Target, a putative phage protein from Gluconobacter, possibly one domain of it: MSDRRWQPLSLAARAIWLGLTDVGDVVPTIRAPGRSGATPDEIARYLGADVEAVRGSMPELVQCGVLEAVGAGYRLASY
Starting design, an antibody Fv with a heavy and a light chain: VH: QVQLVQSGAEVKKPGESVKVSCKASGYTFAAYLMHWVRQAPGQGLEWMGWIFAQEDYTQYNEKFKGRVTITADKSTSTAYMELSSLRSEDTAVYYCARLNVRDGYWGQGTTVTVSS VL: DIQMTQSPSSLSASVGDRVTITCKASQNIYDRLAWYQQKPGKAPKLLISSASSLQSGVPSRFSGSGSGTDFTLTISSLQPEDFATYFCQQQSSTPWTFGQGTKVEIK

This is the structural model for those sequences.
């Protein structure tokens, strides 16, 4: 992964980002502008991940501009 | 427009605590991390920690371990920073700031003076 | 902790001068560097994010360059309103740390 935002991320945050780019191709709440995002519970379900691990990575992913919070959920930032 | 408005100046004695407020407007408060940074007179800037109200998570600079508490009230879009066991070297201007990789907005600062 | 070292600590310059301020990180911070301007009694103002991205409303005479450990802020033609203190800040790992500042004064 050569995205400059990738390099300073923790392994957990990288794994969530990688998984979200995979499901985002088929799940519109992850990418679509003007829609509420996917909640940590939904993200955990999509990725087969622990929900607390998902929640714990959200500050890092928002801080670095990978995700944006929308309503009670998150979506991939349209940068 | 993003605005961060902080509470007024405080004068404290060593050993006391101070709690500074930061009211945000012009954006969805819980969706962004709020940082706290201080600046001693004639000195550089020092990062104290952040809160992410969306998930109610915090991280603190270990330098302040056990003395700083950062909280938020989503219903009033207000962040708080409390510093306990104050010492004279805690005399500084305390800033709240919405900082991320792309942009940054700062409150006006709150002067805290700790003197015996 | 990542230490940020600025050079010079202060400088005197005339209006129209080209000013260069450097910032060195004690370890790789990628492009995770911000430059701030601060005037007495005021909060810092973000000039440049991600090493080189100029903020909206900041004059084009300001530019940033560098990656890794060595970074530069350049003011191509100094104006009267540019006399201030400038800080770099790394956003690569916590605790976030700032350079000690560079004071730019009127000659």
């Amino acid at each position: 992964m050569s995205d400059r935002r990738w390099q300073p991320l923790s392994l957990a945050a990288r794994a969530i980002w990688l998984g979200l780019t995979d499901v985002g191709d088929v799940v519109p709440t992850i990418r679509a502008p003007g829609r509420s995002g996917a909640t940590p519970d939904e993200i955990a379900r999509y990725l087969g991940a622990d929900v607390e691990a998902v929640r714990g990575s959200m500050p890092e992913l928002v801080q670095c501009g990978v995700l944006e919070a929308v309503g009670a959920g998150y979506r991939l930032a349209s940068y | 427009q993003v605005q961060l408005v902080q509470s007024g100046a405080e004068v404290k004695k060593p050993g006391e605590s101070v709690k500074v407020s930061c009211k945000a407007s012009g954006y969805t408060f819980a969706a962004y991390l709020m940082h706290w940074v201080r600046q001693a007179p004639g000195q550089g800037l020092e990062w104290m920690g952040w809160i992410f109200a969306q998930e109610d998570y915090t991280q603190y600079n270990e330098k302040f371990k056990g003395r700083v508490t950062i909280t938020a009230d989503k219903s009033t879009s207000t962040a708080y920073m409390e510093l306990s066991s104050l010492r004279s070297e805690d005399t500084a201007v305390y800033y709240c700031a919405r900082l991320n990789v792309r942009d940054g907005y700062w409150g006006q600062g709150t002067t805290v003076t700790v003197s015996s | 902790d990542i230490q940020m070292t600025q050079s010079p600590s202060s400088l005197s310059a005339s209006v129209g001068d080209r000013v260069t301020i450097t910032c060195k990180a004690s370890q790789n911070i990628y492009d995770r560097l911000a430059w701030y301007q601060q005037k007495p009694g005021k909060a810092p103002k973000l000039l440049i994010s991600s090493a080189s991205s100029l903020q909206s409303g900041v004059p084009s005479r300001f530019s940033g360059s560098g990656s890794g450990t060595d970074f530069t802020l350049t003011i191509s033609s100094l104006q009267p309103e540019d006399f201030a203190t400038y800080f770099c800040q790394q956003q690569s790992s916590t605790p976030w740390t700032f350079g000690q500042g560079t004071k730019v004064e009127i000659k």

Residues are numbered sequentially along each chain, not by an antibody scheme. All structures here are computed models, and computation, not experiment, also judges whether a mutation strengthens, weakens or preserves binding.

The site on the target combines a helical stretch (R55, G56, M58, P59, V62, Q63, C64), a strand region with its turn (A69, G71, Y74) and an N-terminal loop (R4, R5, Q7, P8). Much of it is greasy, with arginines at the edges. In the starting design, heavy-chain L33, W50 and F52 cover the P59 area, with F52 also reaching M58, V62 and Y74. Heavy-chain E55 forms a salt bridge with target R55, and heavy-chain Y57 packs beside it. In CDR-H3, the backbones of L99 and V101 hydrogen-bond to target Q63. The light chain reaches the N-terminal loop through Y30, D31 and R32, and touches Q63 through W96.

In each question below, the parent sequence is the best design up to that point.

Q: Heavy-chain L33 in CDR-H1 packs on target P59, V62 and Q63, while light-chain S92 in CDR-L3 sits near P8. What does L33I/S92I do?

A: Predicted affinity is lower, and the parent sequence stays. I33 keeps P59 and Q63 but loses V62. I92 gains packing on P8, yet heavy-chain Y57 loses its hydrogen bond to target E52 and its packing on R55 and G56. The two mutations come together, so neither can be blamed alone.

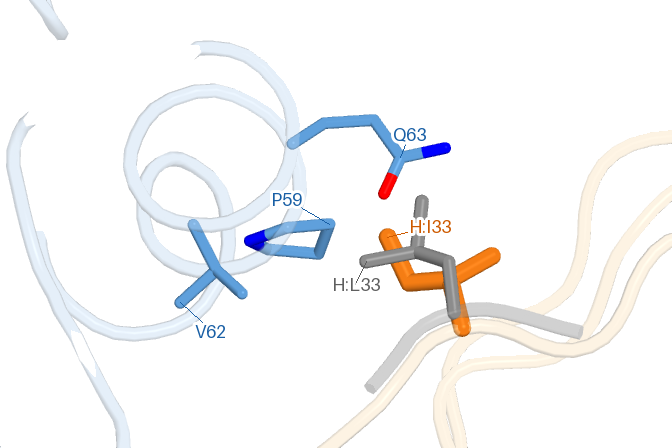
Heavy-chain L33I beside target P59, V62 and Q63, with the old side chain in gray, the new one in orange and the target in blue. These views use one predicted model apiece and draw its polar contacts as dashes; the description keeps to bonds found in a majority of the models.

Q: Heavy-chain L99 in CDR-H3 uses its backbone to hydrogen-bond with target Q63. What happens with L99K?

A: This design is predicted to bind more weakly, so L99 stays. The backbone hydrogen bond survives, so the listed contacts do not account for the drop. One possible reason is that a charged side chain suits this position less well than a greasy one.

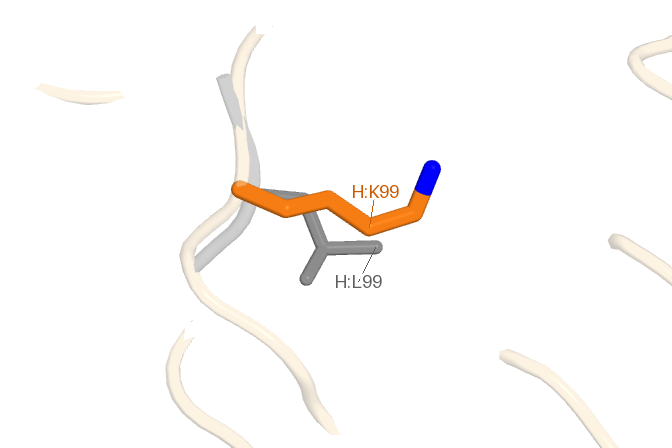
Heavy-chain L99K, with no target residue close enough to be drawn.

Q: At the same heavy-chain position, what does L99I do?

A: Computed binding stays about level, and the parent sequence is kept. I99 makes the same backbone hydrogen bond to target Q63. Light-chain R32 loses its hydrogen bond to the backbone of target R5, with no visible cost overall. Isoleucine is greasy like leucine, which probably explains why the exchange is tolerated.

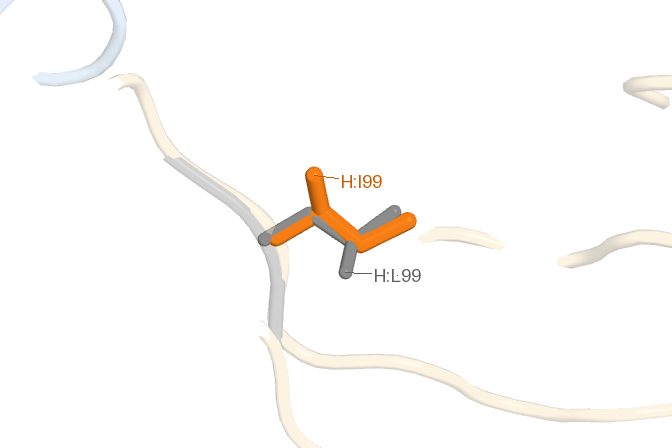
Heavy-chain L99I, with no target residue close enough to be drawn.

Q: Back in CDR-H1, where heavy-chain L33 lies against target P59, V62 and Q63, what does L33R do?

A: Computed binding goes down by a wide margin, and L33 remains. The model no longer places the interface with confidence, so R33 has no contacts worth reading. The likely problem is a positive charge set against the greasy surface of P59 and V62.

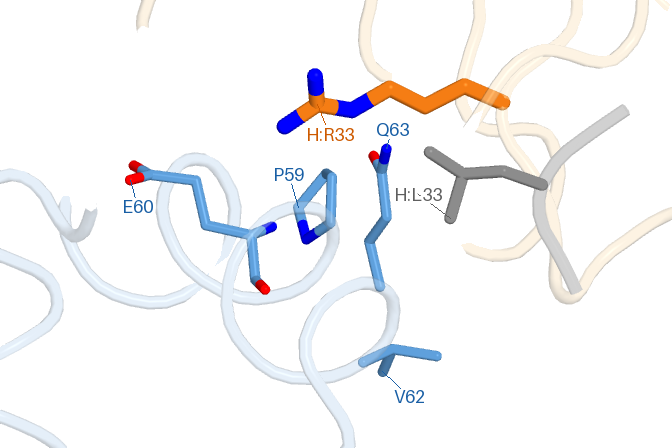
Heavy-chain L33R near target P59, E60, V62 and Q63.

Q: Heavy-chain W50 in CDR-H2 packs on target P59, next to L33. What does the double mutation L33F/W50F do?

A: It is predicted to bind more weakly than the parent sequence, which is retained. F33 still covers P59, V62 and Q63, but F50 has no lasting contact with the target. Nearby, heavy-chain F52 loses M58, and Y57 loses E52 and R55. The smaller ring at position 50 may fall short of P59, though the pairing leaves each mutation's share unknown.

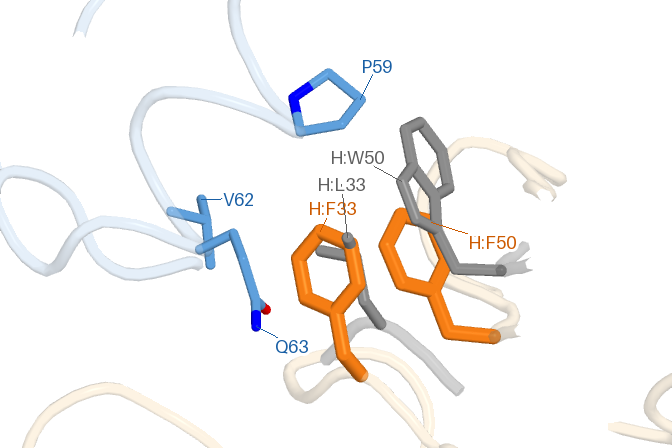
Heavy-chain L33F and W50F around target P59, V62 and Q63.

Q: Light-chain Y30 in CDR-L1 packs on target Q7 and P8. What does L33P in the heavy chain do when joined with Y30E in the light chain?

A: Predicted affinity is lower, and neither mutation is carried forward. P33 keeps only Q63 of the three residues L33 touches, and E30 swaps Q7 and P8 for R4. Heavy-chain Y57 loses E52 and R55, and the backbone of V101 loses its hydrogen bond with Q63. Contacts vanish at both ends of the site, so the blame cannot be divided.

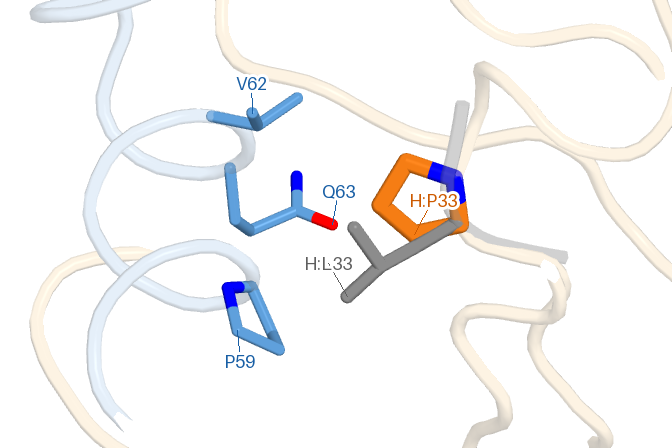
Heavy-chain L33P beside target P59, V62 and Q63.

Q: What does Y30R do in the light chain on its own?

A: Computed binding goes down, and Y30 stays. R30 still packs on target Q7 but loses P8, while neighboring light-chain R32 loses both its packing on R5 and its hydrogen bond to the R5 backbone. Giving up an aromatic ring that lies against proline is a plausible cause.

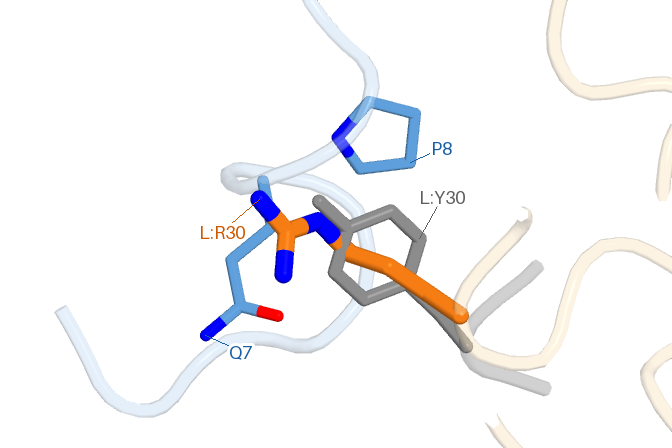
Light-chain Y30R beside target Q7 and P8.

Q: Heavy-chain F52 in CDR-H2 touches target M58, P59, V62 and Y74. What does F52I do?

A: This single mutation is predicted to bind far more weakly, so the parent sequence is unchanged. The modelled interface is too uncertain to show what I52 touches. Isoleucine is greasy too, which suggests that the size and aromatic character of phenylalanine matter here.

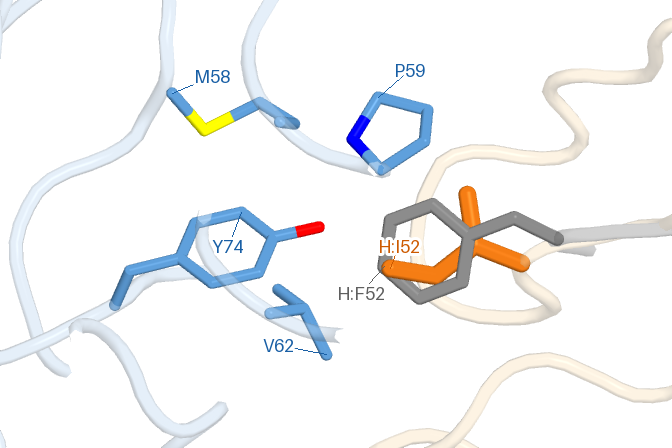
Heavy-chain F52I among target M58, P59, V62 and Y74.

Q: Heavy-chain E55 forms a salt bridge with target R55 and a hydrogen bond to Y74, Y57 packs on R55, G56 and P59, and light-chain D31 forms a salt bridge with R4. What does E55M/Y57W/D31Y do?

A: Predicted affinity is much lower, and all three mutations are dropped. No reliable new contacts can be read from the model. Two acidic partners of target arginines disappear at once, which could well be costly, but the design does not show which mutation does the most harm.

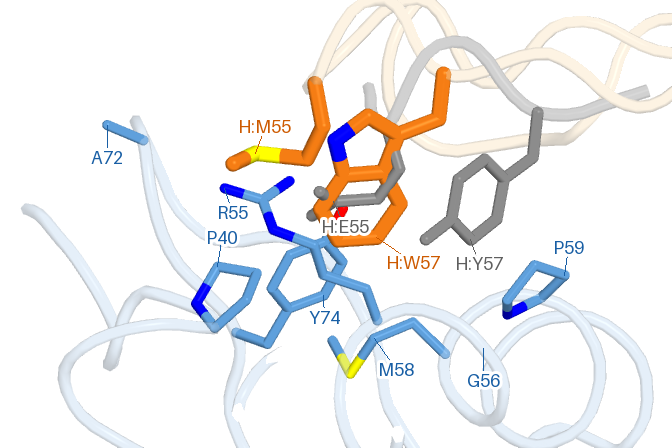
Heavy-chain E55M and Y57W near target P40, R55, G56, M58, P59, A72 and Y74.

Q: Heavy-chain V101 in CDR-H3 shares a backbone hydrogen bond with target Q63 and packs on C64. What does L99I/V101F do?

A: Computed binding goes up, and both mutations enter the parent sequence. I99 keeps its backbone hydrogen bond to Q63. F101 loses the one V101 makes, but packs on R5, C64 and G65. Since L99I alone is about neutral, V101F probably brings most of the gain, perhaps because its larger greasy side chain covers more surface.

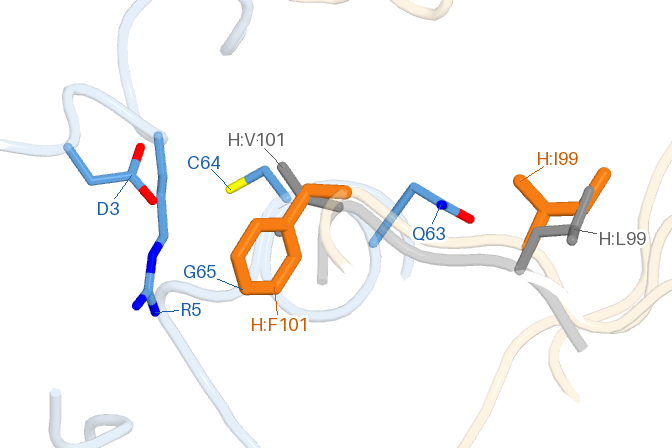
Heavy-chain L99I and V101F near target D3, R5, Q63, C64 and G65.

Q: In the new parent sequence, heavy-chain Q54 in CDR-H2 hydrogen-bonds to the backbone of target G71 and packs on Y74. What does Q54F do alongside S92Y in the light chain?

A: The pair is predicted to bind more weakly, and the parent sequence stands. F54 packs broadly, on A69, G71, A72, G73 and Y74, but gives up the hydrogen bond. Y92 packs on Q7 and P8, while heavy-chain F101 loses R5 and light-chain R32 loses P8. More contact at the mutated positions does not mean better predicted binding, and the two effects remain tangled.

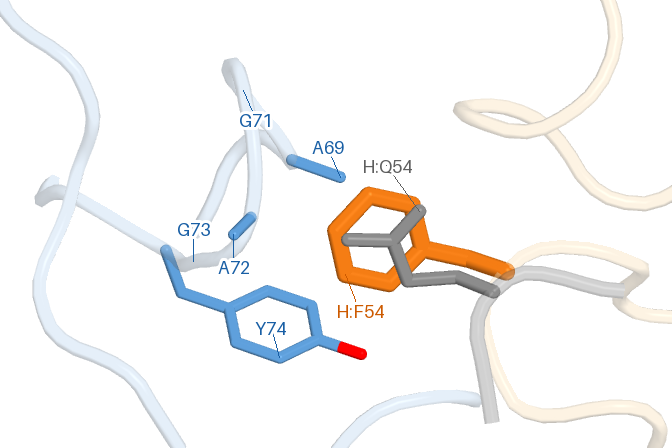
Heavy-chain Q54F over target A69, G71, A72, G73 and Y74.

Q: Heavy-chain R102 in CDR-H3 sits near target R5, a like charge, and light-chain R32 packs on P8. What does E55P/R102L in the heavy chain do together with R32H in the light chain?

A: Computed binding goes down sharply, and none of the three is kept. The model gives no trustworthy placement for the new side chains. Losing the negative charge that pairs with target R55 may contribute, but the other two mutations cannot be cleared.

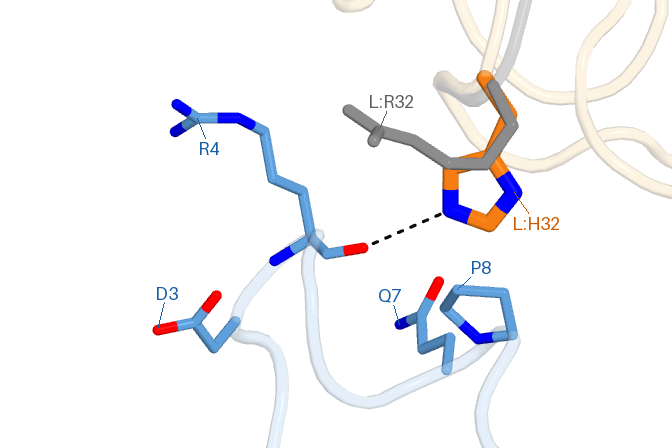
Light-chain R32H near target D3, R4, Q7 and P8.

Q: Light-chain D31 has no lasting target contact in the current parent sequence. What does D31S do?

A: Predicted affinity is lower, so D31 stays. S31 makes no lasting contact either, and the only listed change is that heavy-chain R102 is no longer close to target R5, which does not explain a loss. Removing a negative charge near the basic R4 and R5 may weaken a longer-range attraction.

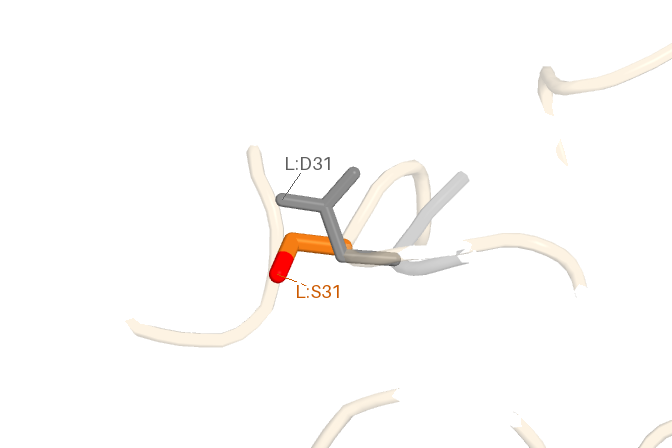
Light-chain D31S, with no target residue close enough to be drawn.

Q: Heavy-chain N100, in the middle of CDR-H3, only grazes target Q63. What does N100H do?

A: This design is predicted to bind more tightly, and H100 joins the parent sequence. Its side chain hydrogen-bonds to the backbone of target V62, and neighboring F101 regains the backbone hydrogen bond with Q63. The new polar contact is a reasonable explanation, as N100H is the only mutation made.

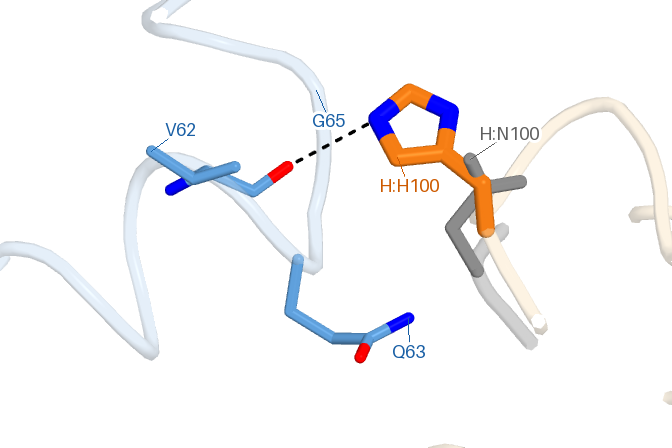
Heavy-chain N100H near target V62, Q63 and G65.

Q: What does the light-chain pair D31S/S92I do in this parent sequence?

A: Computed binding goes down, and both original residues remain. I92 gains packing on target P8, while S31 has no lasting contact, just like D31. The drop fits the loss seen with D31S alone, and the added greasy contact does not make up for it.

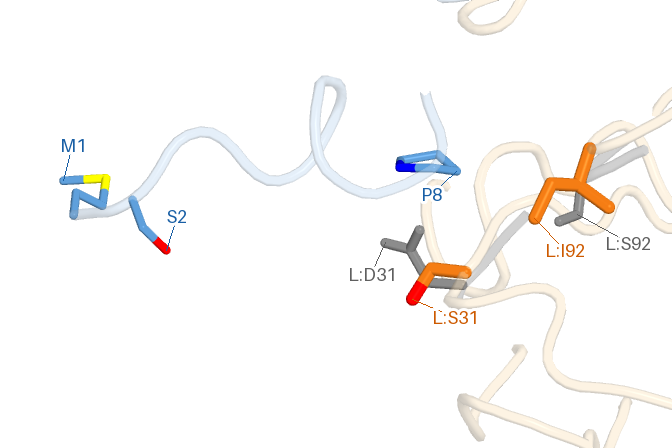
Light-chain D31S and S92I near target M1, S2 and P8.

Q: Heavy-chain A31 in CDR-H1 lies near target V62 and A69, Q54 holds the G71 backbone, and Y57 packs on R55, G56 and P59. What does A31N/Q54K/Y57L do?

A: Predicted affinity is higher, and all three mutations are carried forward. The side chain of N31 hydrogen-bonds to the backbone of A69. K54 keeps the hydrogen bond to the G71 backbone and packs on A69, G73 and Y74. L57 retains only P59, and F52 loses V62, but the backbone of E55 gains a hydrogen bond to R55. The added polar contacts may outweigh the lost packing, though no single mutation can claim the credit.

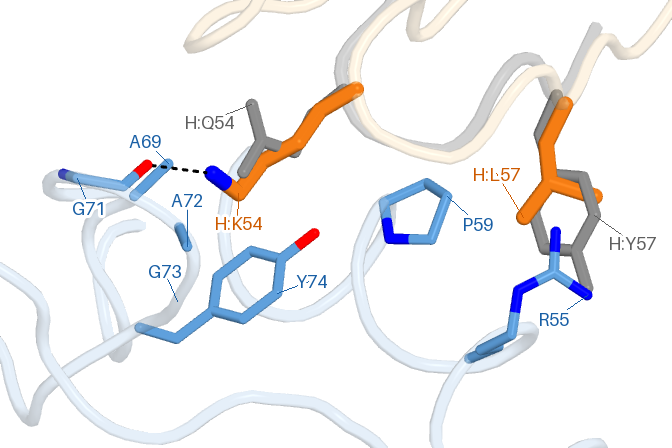
Heavy-chain Q54K and Y57L near target R55, P59, A69, G71, A72, G73 and Y74.

Q: Heavy-chain F101 packs on target R5, C64 and G65, and light-chain W96 packs on Q63. What does F101L/W96F do?

A: Computed binding holds about steady, so the parent sequence is not replaced. L101 keeps R5 and G65 but loses C64 and the backbone hydrogen bond with Q63. F96 still packs on Q63, and light-chain R32 regains its contacts with R5. Both replacements remain greasy, which may be why the pair is tolerated.

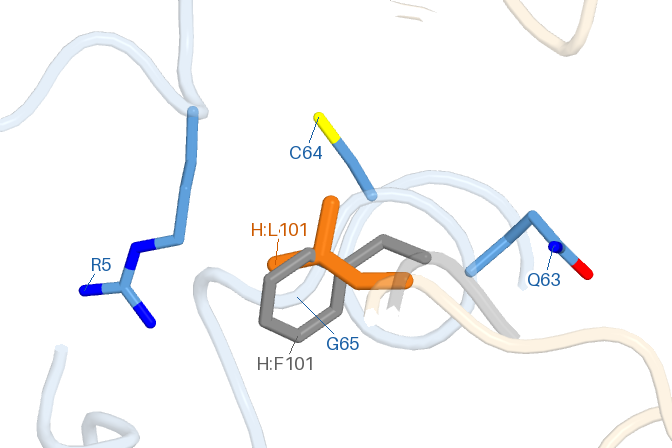
Heavy-chain F101L near target R5, Q63, C64 and G65.

The best design overall carries A31N/Q54K/Y57L/L99I/N100H/V101F in the heavy chain and an unchanged light chain. It is predicted to bind far more tightly than the starting design: VH: QVQLVQSGAEVKKPGESVKVSCKASGYTFANYLMHWVRQAPGQGLEWMGWIFAKEDLTQYNEKFKGRVTITADKSTSTAYMELSSLRSEDTAVYYCARIHFRDGYWGQGTTVTVSS VL: DIQMTQSPSSLSASVGDRVTITCKASQNIYDRLAWYQQKPGKAPKLLISSASSLQSGVPSRFSGSGSGTDFTLTISSLQPEDFATYFCQQQSSTPWTFGQGTKVEIK

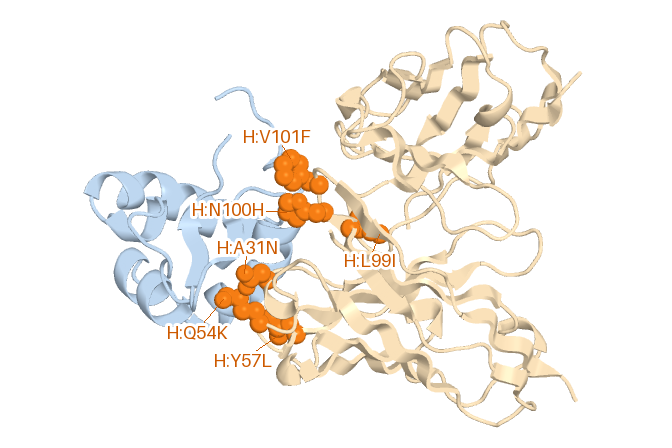
The whole final complex, with the target in pale blue, the binder in pale orange and the side chains that differ from the start as orange spheres.

What does this target want from a binder? Around P59, the predictions favor a greasy heavy-chain surface. F52 is the clearest case, since even isoleucine is heavily penalized. L33 is best left alone: arginine is strongly disfavored, and isoleucine, phenylalanine and proline appear only in weaker combinations. W50 also looks worth keeping, though it is tested only alongside L33F.

Near target R55, the predictions support an acidic residue at heavy-chain 55, as both designs without E55 fall far, though always with other mutations. Along the A69 to Y74 strand region, N31 and K54 offer hydrogen bonds to the target backbone, but their benefit is shown only together with Y57L.

In CDR-H3, position 99 accepts leucine or isoleucine but not lysine, H100 is favored over asparagine, and position 101 appears to prefer a large greasy side chain. Facing the N-terminal loop, the predictions favor light-chain Y30 and D31. Larger residues at light-chain S92 add contact without ever appearing in a better design, though never tested alone.

The predictions advise against placing a positive charge on the greasy center, removing negative charge near the target's arginines, or treating extra contact as proof of a gain. Whether any of these designs really binds remains unknown.